# Stepwise mutation of a minibinder against a Paenibacillus DUF6843 protein

The target was a DUF6843 domain-containing protein from Paenibacillus, possibly a single domain of it: MKKAVLLLIPLLLVLESCSSNKRSPNTYLIPQNYVGWVHIIYNQEGLKAIEKDNGRNIFSIPESGVLKTSAPDAEYGVASDEFYYYDEQNKQQKLDVEKMIHGQNIGKGESVDNNGKNNGPTVQSFFVGTETELQNTPYPGYPDELMK

The starting design was a 94-residue minibinder: GAEGLQNLDPYALLPAKDPEFLARFRDSVSVNPFIRPDITEEEFVDHTVAEVEDYFERKEGRPPSPEQLAEVREKARELYPVRRAGVERRAAAQ

Predicted complex (target, then binder):
Amino acid sequence: MKKAVLLLIPLLLVLESCSSNKRSPNTYLIPQNYVGWVHIIYNQEGLKAIEKDNGRNIFSIPESGVLKTSAPDAEYGVASDEFYYYDEQNKQQKLDVEKMIHGQNIGKGESVDNNGKNNGPTVQSFFVGTETELQNTPYPGYPDELMK
Amino acid sequence: GAEGLQNLDPYALLPAKDPEFLARFRDSVSVNPFIRPDITEEEFVDHTVAEVEDYFERKEGRPPSPEQLAEVREKARELYPVRRAGVERRAAAQ
């Protein structure tokens, strides 16, 4: 009940809704002309870590839109993240997040163990493109296991 | 928006009170790729609870309290229509 929630210092939401924790800001480098979902798959042993540059985490998104990294998890919280298109000449065009970045979310890939526990990696996703491009994109082909 | 702040919350179903963050959070719910478009309300609520439980285990080393889980369920039910509207809006655009 809502009144009981208020009395018991409820939920991560209440604590974070007054002031979310700060984190280091992220810079996402997206291939020029990429339109579509980006997926960042964490905890991939043996792959590259996320680069750090001047206090920022640098996510270089490959042309596939899928970045796999050894970083164990996303850093959550509030920060001044920036999104850029970049080309082979390393020119960067900053994206207007309100117009071009949609549906950012964090979920979990599927890797169920013998006890029924899902030990899958954290997957961070967002769509790059205009609202019209988003609406014209079919529901993403997320793995069939998650569609059922 | 114009302020440039991003709230990267691994359980995007627990919105911040700031209206700009809330608007982006509701947008995230409407298009979330981890949630199949034909999910029922009960499935959506159970999915949300499972994700919050996983977050607490990884971050806090303990489960959410019964009061915290009750709030999560309430918020998930409030958000389910936002998800349905997003699915319907996308189907209409096709």
């Amino acid at each position: 009940m809502k009144k009981a929630v208020l009395l018991l210092i409820p939920l991560l939401l209440v604590l974070e809704s007054c002031s979310s924790n700060k984190r280091s800001p992220n810079t996402y480098l997206i291939p020029q002309n990429y339109v579509g979902w980006v997926h960042i798959i964490y905890n991939q042993e043996g792959l590259k870590a996320i680069e750090k540059d001047n206090g920022r985490n640098i996510f270089s998104i490959p042309e596939s839109g899928v970045l796999k990294t050894s970083a164990p998890d996303a850093e959550y919280g509030v920060a001044s993240d920036e999104f850029y298109y970049y080309d082979e000449q390393n020119k960067q065009q900053k994206l207007d997040v309100e117009k071009m970045i949609h549906g950012q979310n964090i979920g979990k890939g599927e890797s169920v163990d013998n006890n029924g526990k899902n030990n899958g990696p954290t997957v961070q996703s967002f769509f790059v493109g205009t609202e019209t491009e988003l609406q014209n994109t079919p529901y993403p082909g997320y793995p069939d296991e998650l569609m059922k | 928006g114009a302020e440039g702040l991003q709230n990267l919350d691994p359980y995007a179903l627990l919105p911040a009170k700031d209206p700009e963050f809330l608007a982006r959070f509701r947008d995230s719910v409407s298009v979330n790729p981890f949630i199949r478009p034909d999910i029922t309300e009960e499935e959506f609520v159970d999915h949300t609870v499972a994700e919050v439980e996983d977050y607490f285990e990884r971050k806090e080393g303990r489960p959410p309290s019964p009061e915290q889980l009750a709030e999560v369920r309430e918020k998930a039910r409030e958000l389910y229509p936002v998800r349905r509207a997003g699915v319907e809006r996308r189907a209409a655009a096709q």

In the starting model, the binder's short N-terminal strand ran alongside target residues Gly77 to Asp81. Its first helix and the following loop lay against target Gly103 to Gly107 and a largely nonpolar patch including Trp37, Val123 and Tyr142. Its second helix met target Asp73, Tyr76 and Lys108, and its third reached target Gln135 and Tyr139.

All structures and effects on binding were computed by structure prediction, not measured. Each round mutated the working design, the best binder up to that point.

## 1. D9A, D27E and A91R

Binder Asp9 grazed target Tyr76, and binder Ala91 had no steady contact. Binder Asp27 hydrogen-bonded to the backbone of target Gly103, near the target's similarly charged Glu131. Predicted affinity was higher, and all three mutations entered the working design. In a shifted pose, Glu27 lay against target His102 and hydrogen-bonded to it, while binder Glu57 gained a salt bridge to target Lys117. The longer acidic side chain may have suited the histidine, although its effect was not isolated.

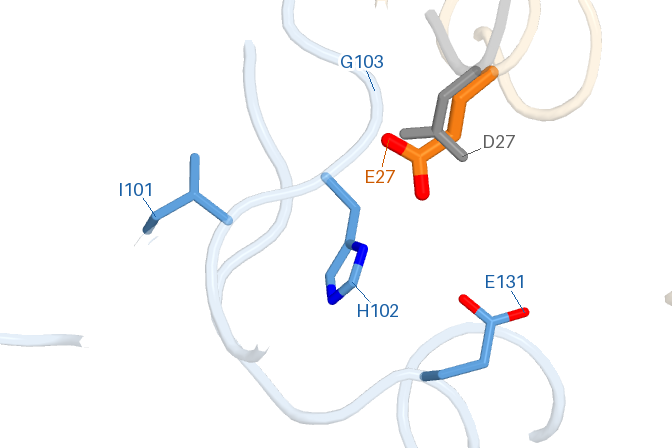
D27E, with the old side chain in gray, the new one in orange, and target Ile101, His102, Gly103 and Glu131 in blue. These views use one predicted model apiece and draw its polar contacts as dashes; some don't hold up in repeat predictions, and the text doesn't count them.

## 2. N7D, S28A and F34L

Binder Asn7 had no consistent partner, Ser28 contacted target Gly103 and hydrogen-bonded to the Gln104 backbone, and binder Phe34 rested on target Val123, Tyr142 and Leu146. The variant was predicted to bind far worse and was dropped. It could not be placed reliably on the target, so contacts could not explain the loss.

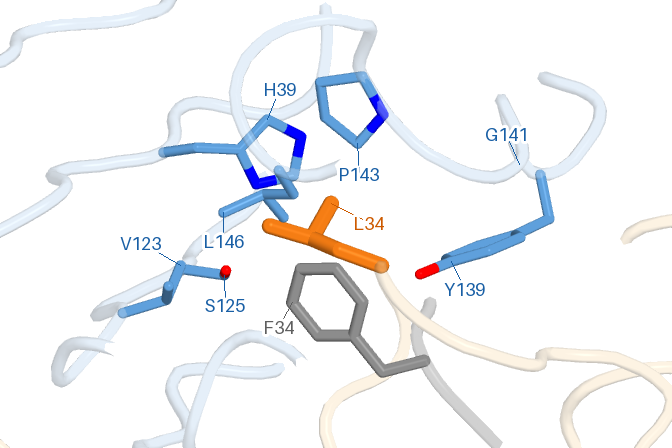
F34L among target His39, Val123, Pro143 and Leu146.

## 3. A9I, P33A and R90I

Binder Pro33 sat against target Trp37 and Pro140, with a backbone hydrogen bond to target Tyr139. Binder Ala9 brushed target Ile106, and binder Arg90 skimmed the surface around target Gln135. Predicted binding was greatly reduced. No dependable pose emerged. Losing the rigid proline ring may have loosened the loop, but either other mutation could have contributed.

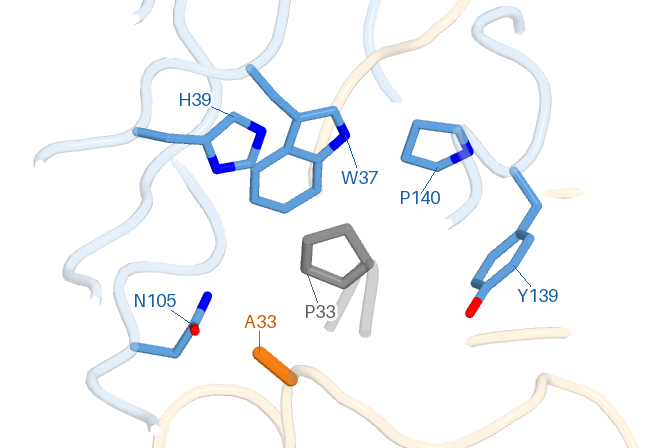
P33A, laid onto the earlier pose, with target Trp37, Tyr139 and Pro140.

## 4. Y55L and A93T

Binder Tyr55 and Ala93 leaned on target Tyr76 and Gln135, respectively. The variant was expected to be a weaker binder. Thr93 hydrogen-bonded to the target's Gln135 backbone, but Leu55 found no steady partner, and the second helix lost salt bridges to target Asp73 and Lys117. Leucine probably could not replace the packing between two aromatic rings.

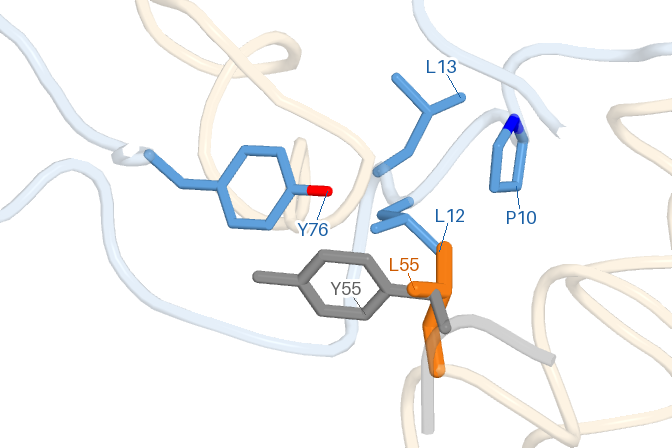
Y55L with target Leu12, Leu13 and Tyr76.

## 5. N7Y, S28D and E51H

Binder Asn7 lacked a stable contact, while Ser28 engaged target Gly103 and Gln104. Binder Glu51 lightly touched target Gly107 and Lys108. Predicted affinity was lower. Tyr7 reached target Ser19 and Val78, and Asp28 hydrogen-bonded to target Gly103, but the first helix lost contacts with target His102 and Trp37. Those losses may have outweighed the added packing.

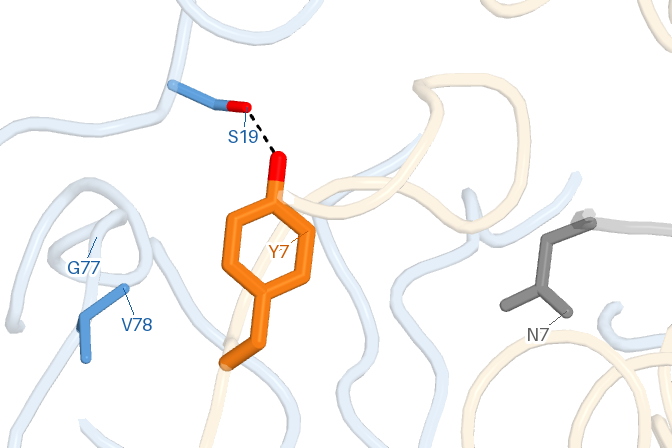
N7Y near target Ser19, Gly77 and Val78, with the old binder laid onto the new pose.

## 6. Q6M, R36F and Q68R

Binder Gln6 and Gln68 had no lasting contacts, and Arg36 only grazed target Tyr139. This combination was predicted to bind worse. Met6 settled against target Gly107, Lys108 and Val123 in a shifted pose, Phe36 had no steady partner, and Arg68 brushed target Leu13. The contacts did not account for the decline.

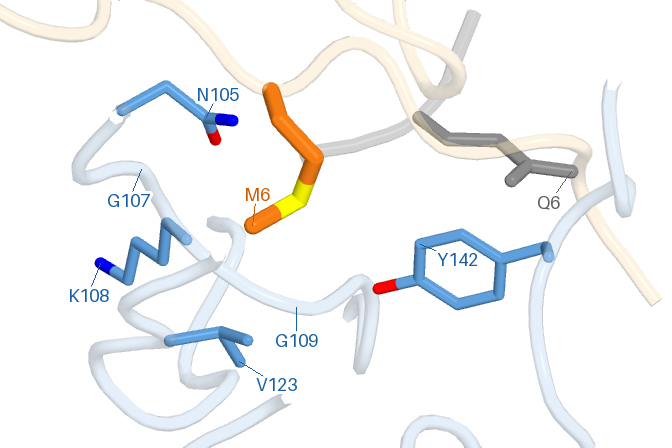
Q6M near target Gly107, Lys108 and Val123, with the old binder superimposed on the new pose.

## 7. D54Y, Y55I and R58E

Binder Asp54 and Arg58 formed salt bridges with target Lys108 and Asp73, respectively, and binder Tyr55 met target Tyr76. Predicted affinity was much lower. The binder adopted a different pose, with Tyr54 hydrogen-bonded to target Ser80 and the other two positions disengaged. Removing both charge pairs and the aromatic contact likely unseated the second helix.

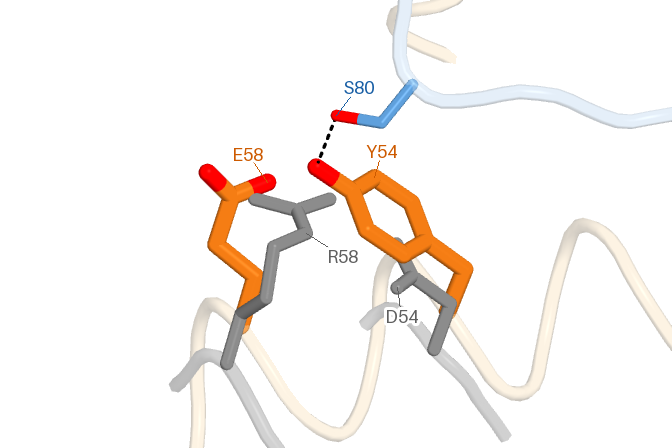
D54Y and R58E with target Ser80, the old binder laid onto the new pose.

## 8. Y11W and F21L

Neither Tyr11 nor Phe21 of the binder touched the target consistently. Predicted binding was essentially unchanged, and the mutations were not kept. Trp11 remained uninvolved and Leu21 just reached target Val78, which suggested that both positions were peripheral.

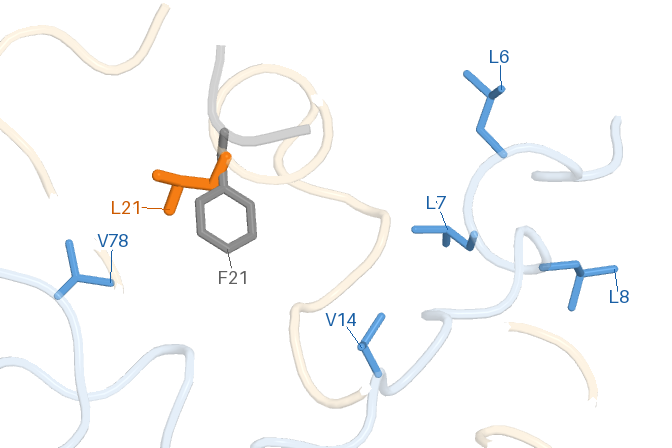
F21L with target Leu6, Leu7, Leu8, Val14 and Val78.

## 9. F34L and T48I

Binder Phe34 lay on target Val123, Tyr142 and Leu146, whereas binder Thr48 had no regular target contact. The pair was expected to give a much weaker binder. The placement was too uncertain to interpret, and neither mutation could be singled out.

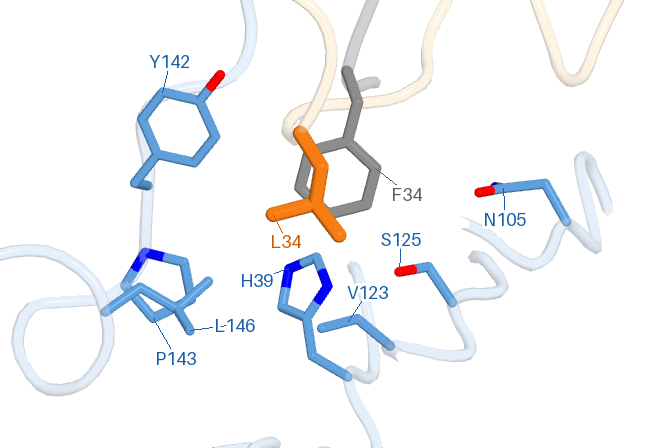
F34L beside target Val123, Tyr142, Pro143 and Leu146.

## 10. E27Q and R83F

Binder Glu27 hydrogen-bonded to target His102, and binder Arg83 made glancing contact with target Tyr139. Predicted binding was sharply reduced. No reliable complex was obtained. The negative charge at position 27 may have mattered, although R83F offered another explanation.

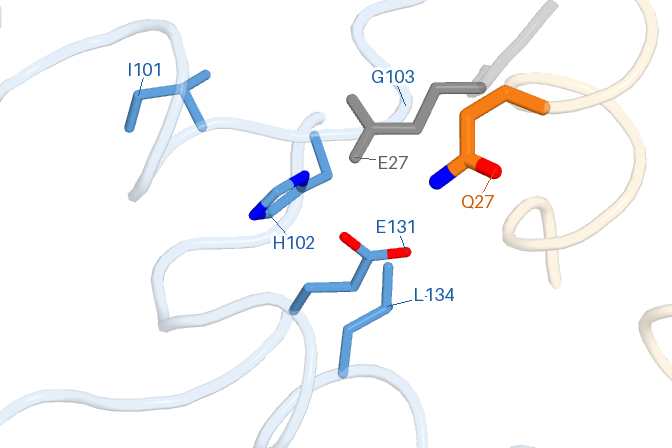
E27Q with target His102, Gly103, Glu131 and Leu134.

## 11. F21G, R24S and E27Q

Binder Phe21 had no steady partner, and Arg24 skimmed target Val97, Glu98 and Ile101. Binder Glu27 held target His102. The variant was predicted to bind worse. Gln27 kept only faint contact with the histidine, and neither Gly21 nor Ser24 engaged the target. This again fitted a preference for glutamate, though glycine may also have destabilized the helix.

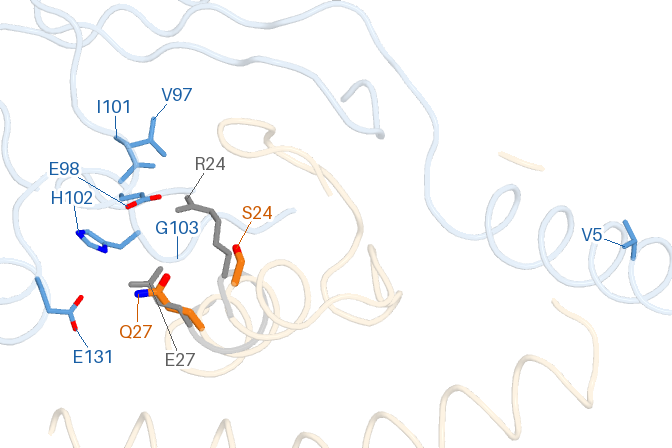
E27Q and R24S with target Val97, Glu98, Ile101 and His102.

## 12. N7P and A9E

Binder Asn7, in the strand, had no persistent contact, and Ala9 brushed target Ile106. Predicted affinity was lower. Glu9 hydrogen-bonded to the backbone of target Gly77, while Pro7 made only light contacts around target Val78. Proline lacks a backbone NH and may have suited the strand poorly.

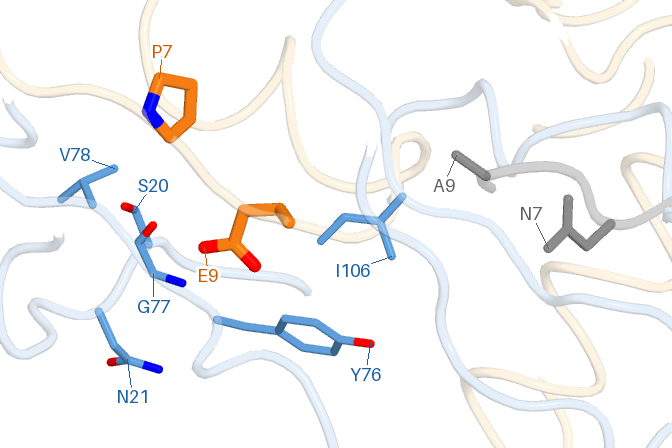
N7P and A9E near target Gly77, Val78 and Ile106, with the old binder laid onto the new pose.

## 13. F34L and K75L

Binder Phe34 contacted target Val123, Tyr142 and Leu146, while binder Lys75, in the third helix, had no steady target partner. Predicted binding was greatly improved, and both mutations joined the working design.

The pose shifted, and Leu34 nestled among target Gly109, Val123, Tyr142 and Pro143, forming a backbone-to-backbone hydrogen bond with target Glu110. Binder Arg36 also engaged that glutamate, and binder Pro33 gained packing against target His39. Leu75 stayed off the interface. The smaller side chain at position 34 may have let the loop sit closer. However, F34L had fared badly in rounds 2 and 9, so the outcome appeared to depend on the accompanying mutations, and K75L may have acted indirectly.

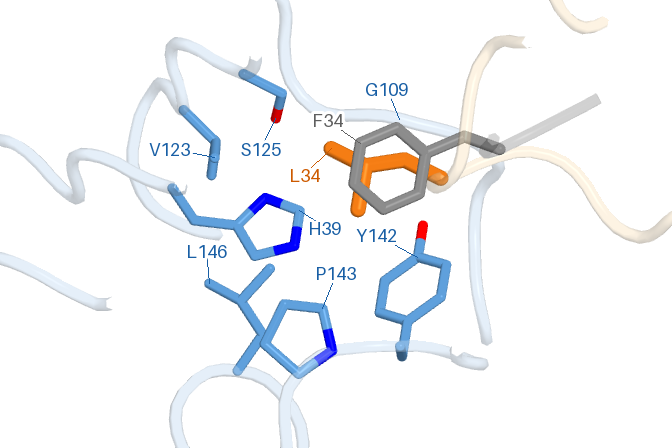
F34L with target His39, Gly109, Val123, Tyr142 and Pro143.

## 14. L14F and L34Y

Binder Leu14 had no stable contact, while Leu34 occupied the patch around target Val123 and bonded to target Glu110. The variant was expected to be a far weaker binder. Tyr34 hydrogen-bonded to target His39 but gave up target Gly109, Glu110 and Val123, and the binder's strand lost bonds to target Arg23 and Ala79. Phe14 remained uninvolved. The bulkier, more polar tyrosine probably displaced the loop.

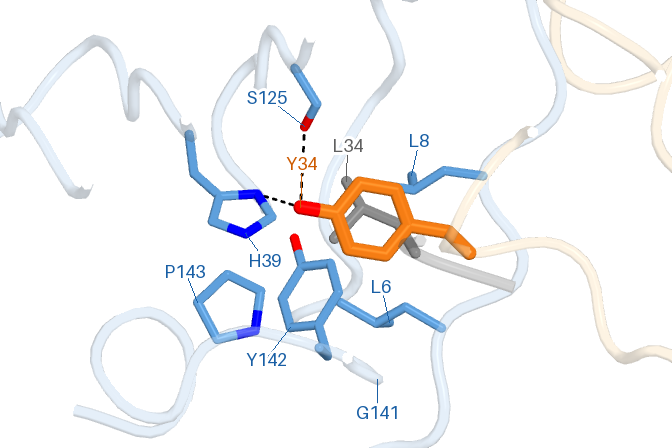
L34Y beside target His39, Ser125, Tyr142 and Pro143.

## 15. G4P and E60P

Binder Gly4 shared a backbone hydrogen bond with target Asp81, and binder Glu60, in the second helix, grazed target Ser17. Predicted affinity was far lower. Pro4 lost that bond and touched target Val97 instead, while Pro60 had no steady contact. The prolines may have disrupted backbone pairing, the helix, or both.

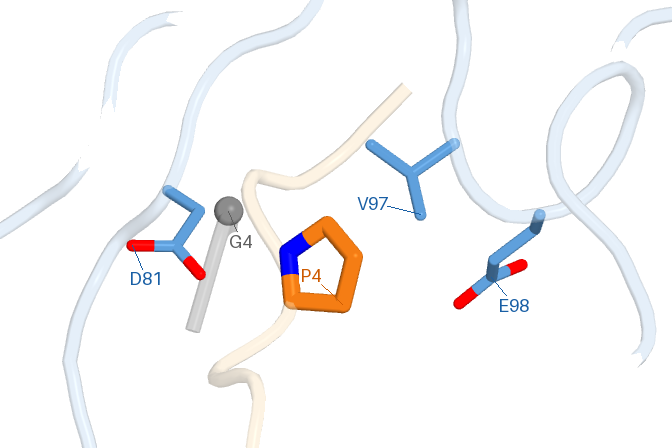
G4P with target Asp81, Val97 and Glu98.

## 16. P10L and R36H

Binder Pro10 rested on target Tyr76. Binder Arg36 held target Glu110 through packing, a backbone hydrogen bond and a salt bridge. Predicted binding was reduced. Leu10 still met the tyrosine, but His36 disengaged, and the strand lost bonds to target Arg23 and Ala79. Histidine, shorter and mostly neutral, was probably a poorer partner for the glutamate.

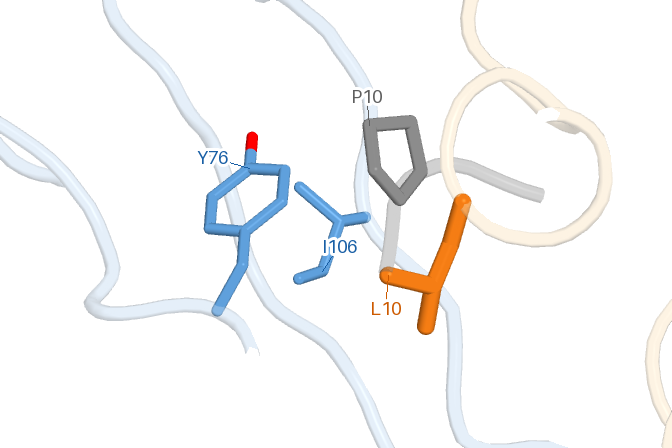
P10L with target Tyr76 and Ile106.

## Final design

The best design came from round 13. It carried D9A, D27E, F34L, K75L and A91R, had a confidently modelled interface, and was predicted to bind far better than the starting design.

Its sequence was: GAEGLQNLAPYALLPAKDPEFLARFRESVSVNPLIRPDITEEEFVDHTVAEVEDYFERKEGRPPSPEQLAEVRELARELYPVRRAGVERRRAAQ

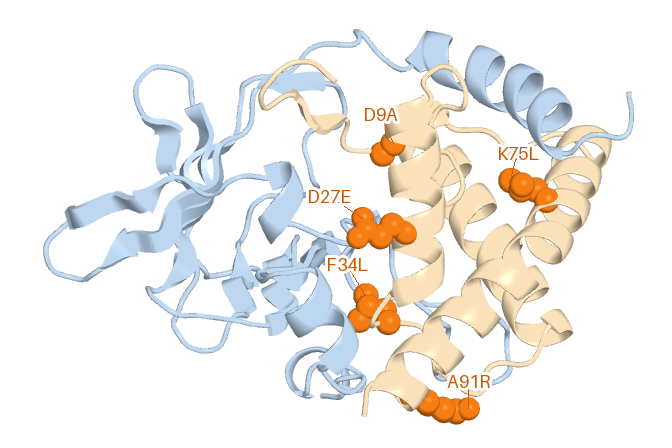
The final complex, with the target in pale blue, the binder in pale orange, and side chains that differ from the start as orange spheres.

## What the predictions favored

The predictions favored compact nonpolar side chains in the binder's central loop: Pro33 against target Trp37, His39 and Pro140, and Leu34 against target Val123, Tyr142 and Pro143. That leucine was favored only in combination with K75L. Nearby, a long, positive Arg36 complemented target Glu110.

On the helices, the favored design placed an acidic Glu27 at target His102, an acidic Asp54 at target Lys108, an aromatic Tyr55 at target Tyr76, and basic Arg58 and Lys59 at target Asp73. Binder residues 4 to 8 supplied backbone pairing with target Gly77, Ala79 and Asp81, supported by nonpolar packing from binder Leu5 and Leu8.

Because mutations were always combined, these preferences remain inferences. The predictions argued against proline in or just before the strand, tyrosine at binder position 34, and removal of the charged or aromatic partners at binder positions 27, 36, 54, 55 and 58.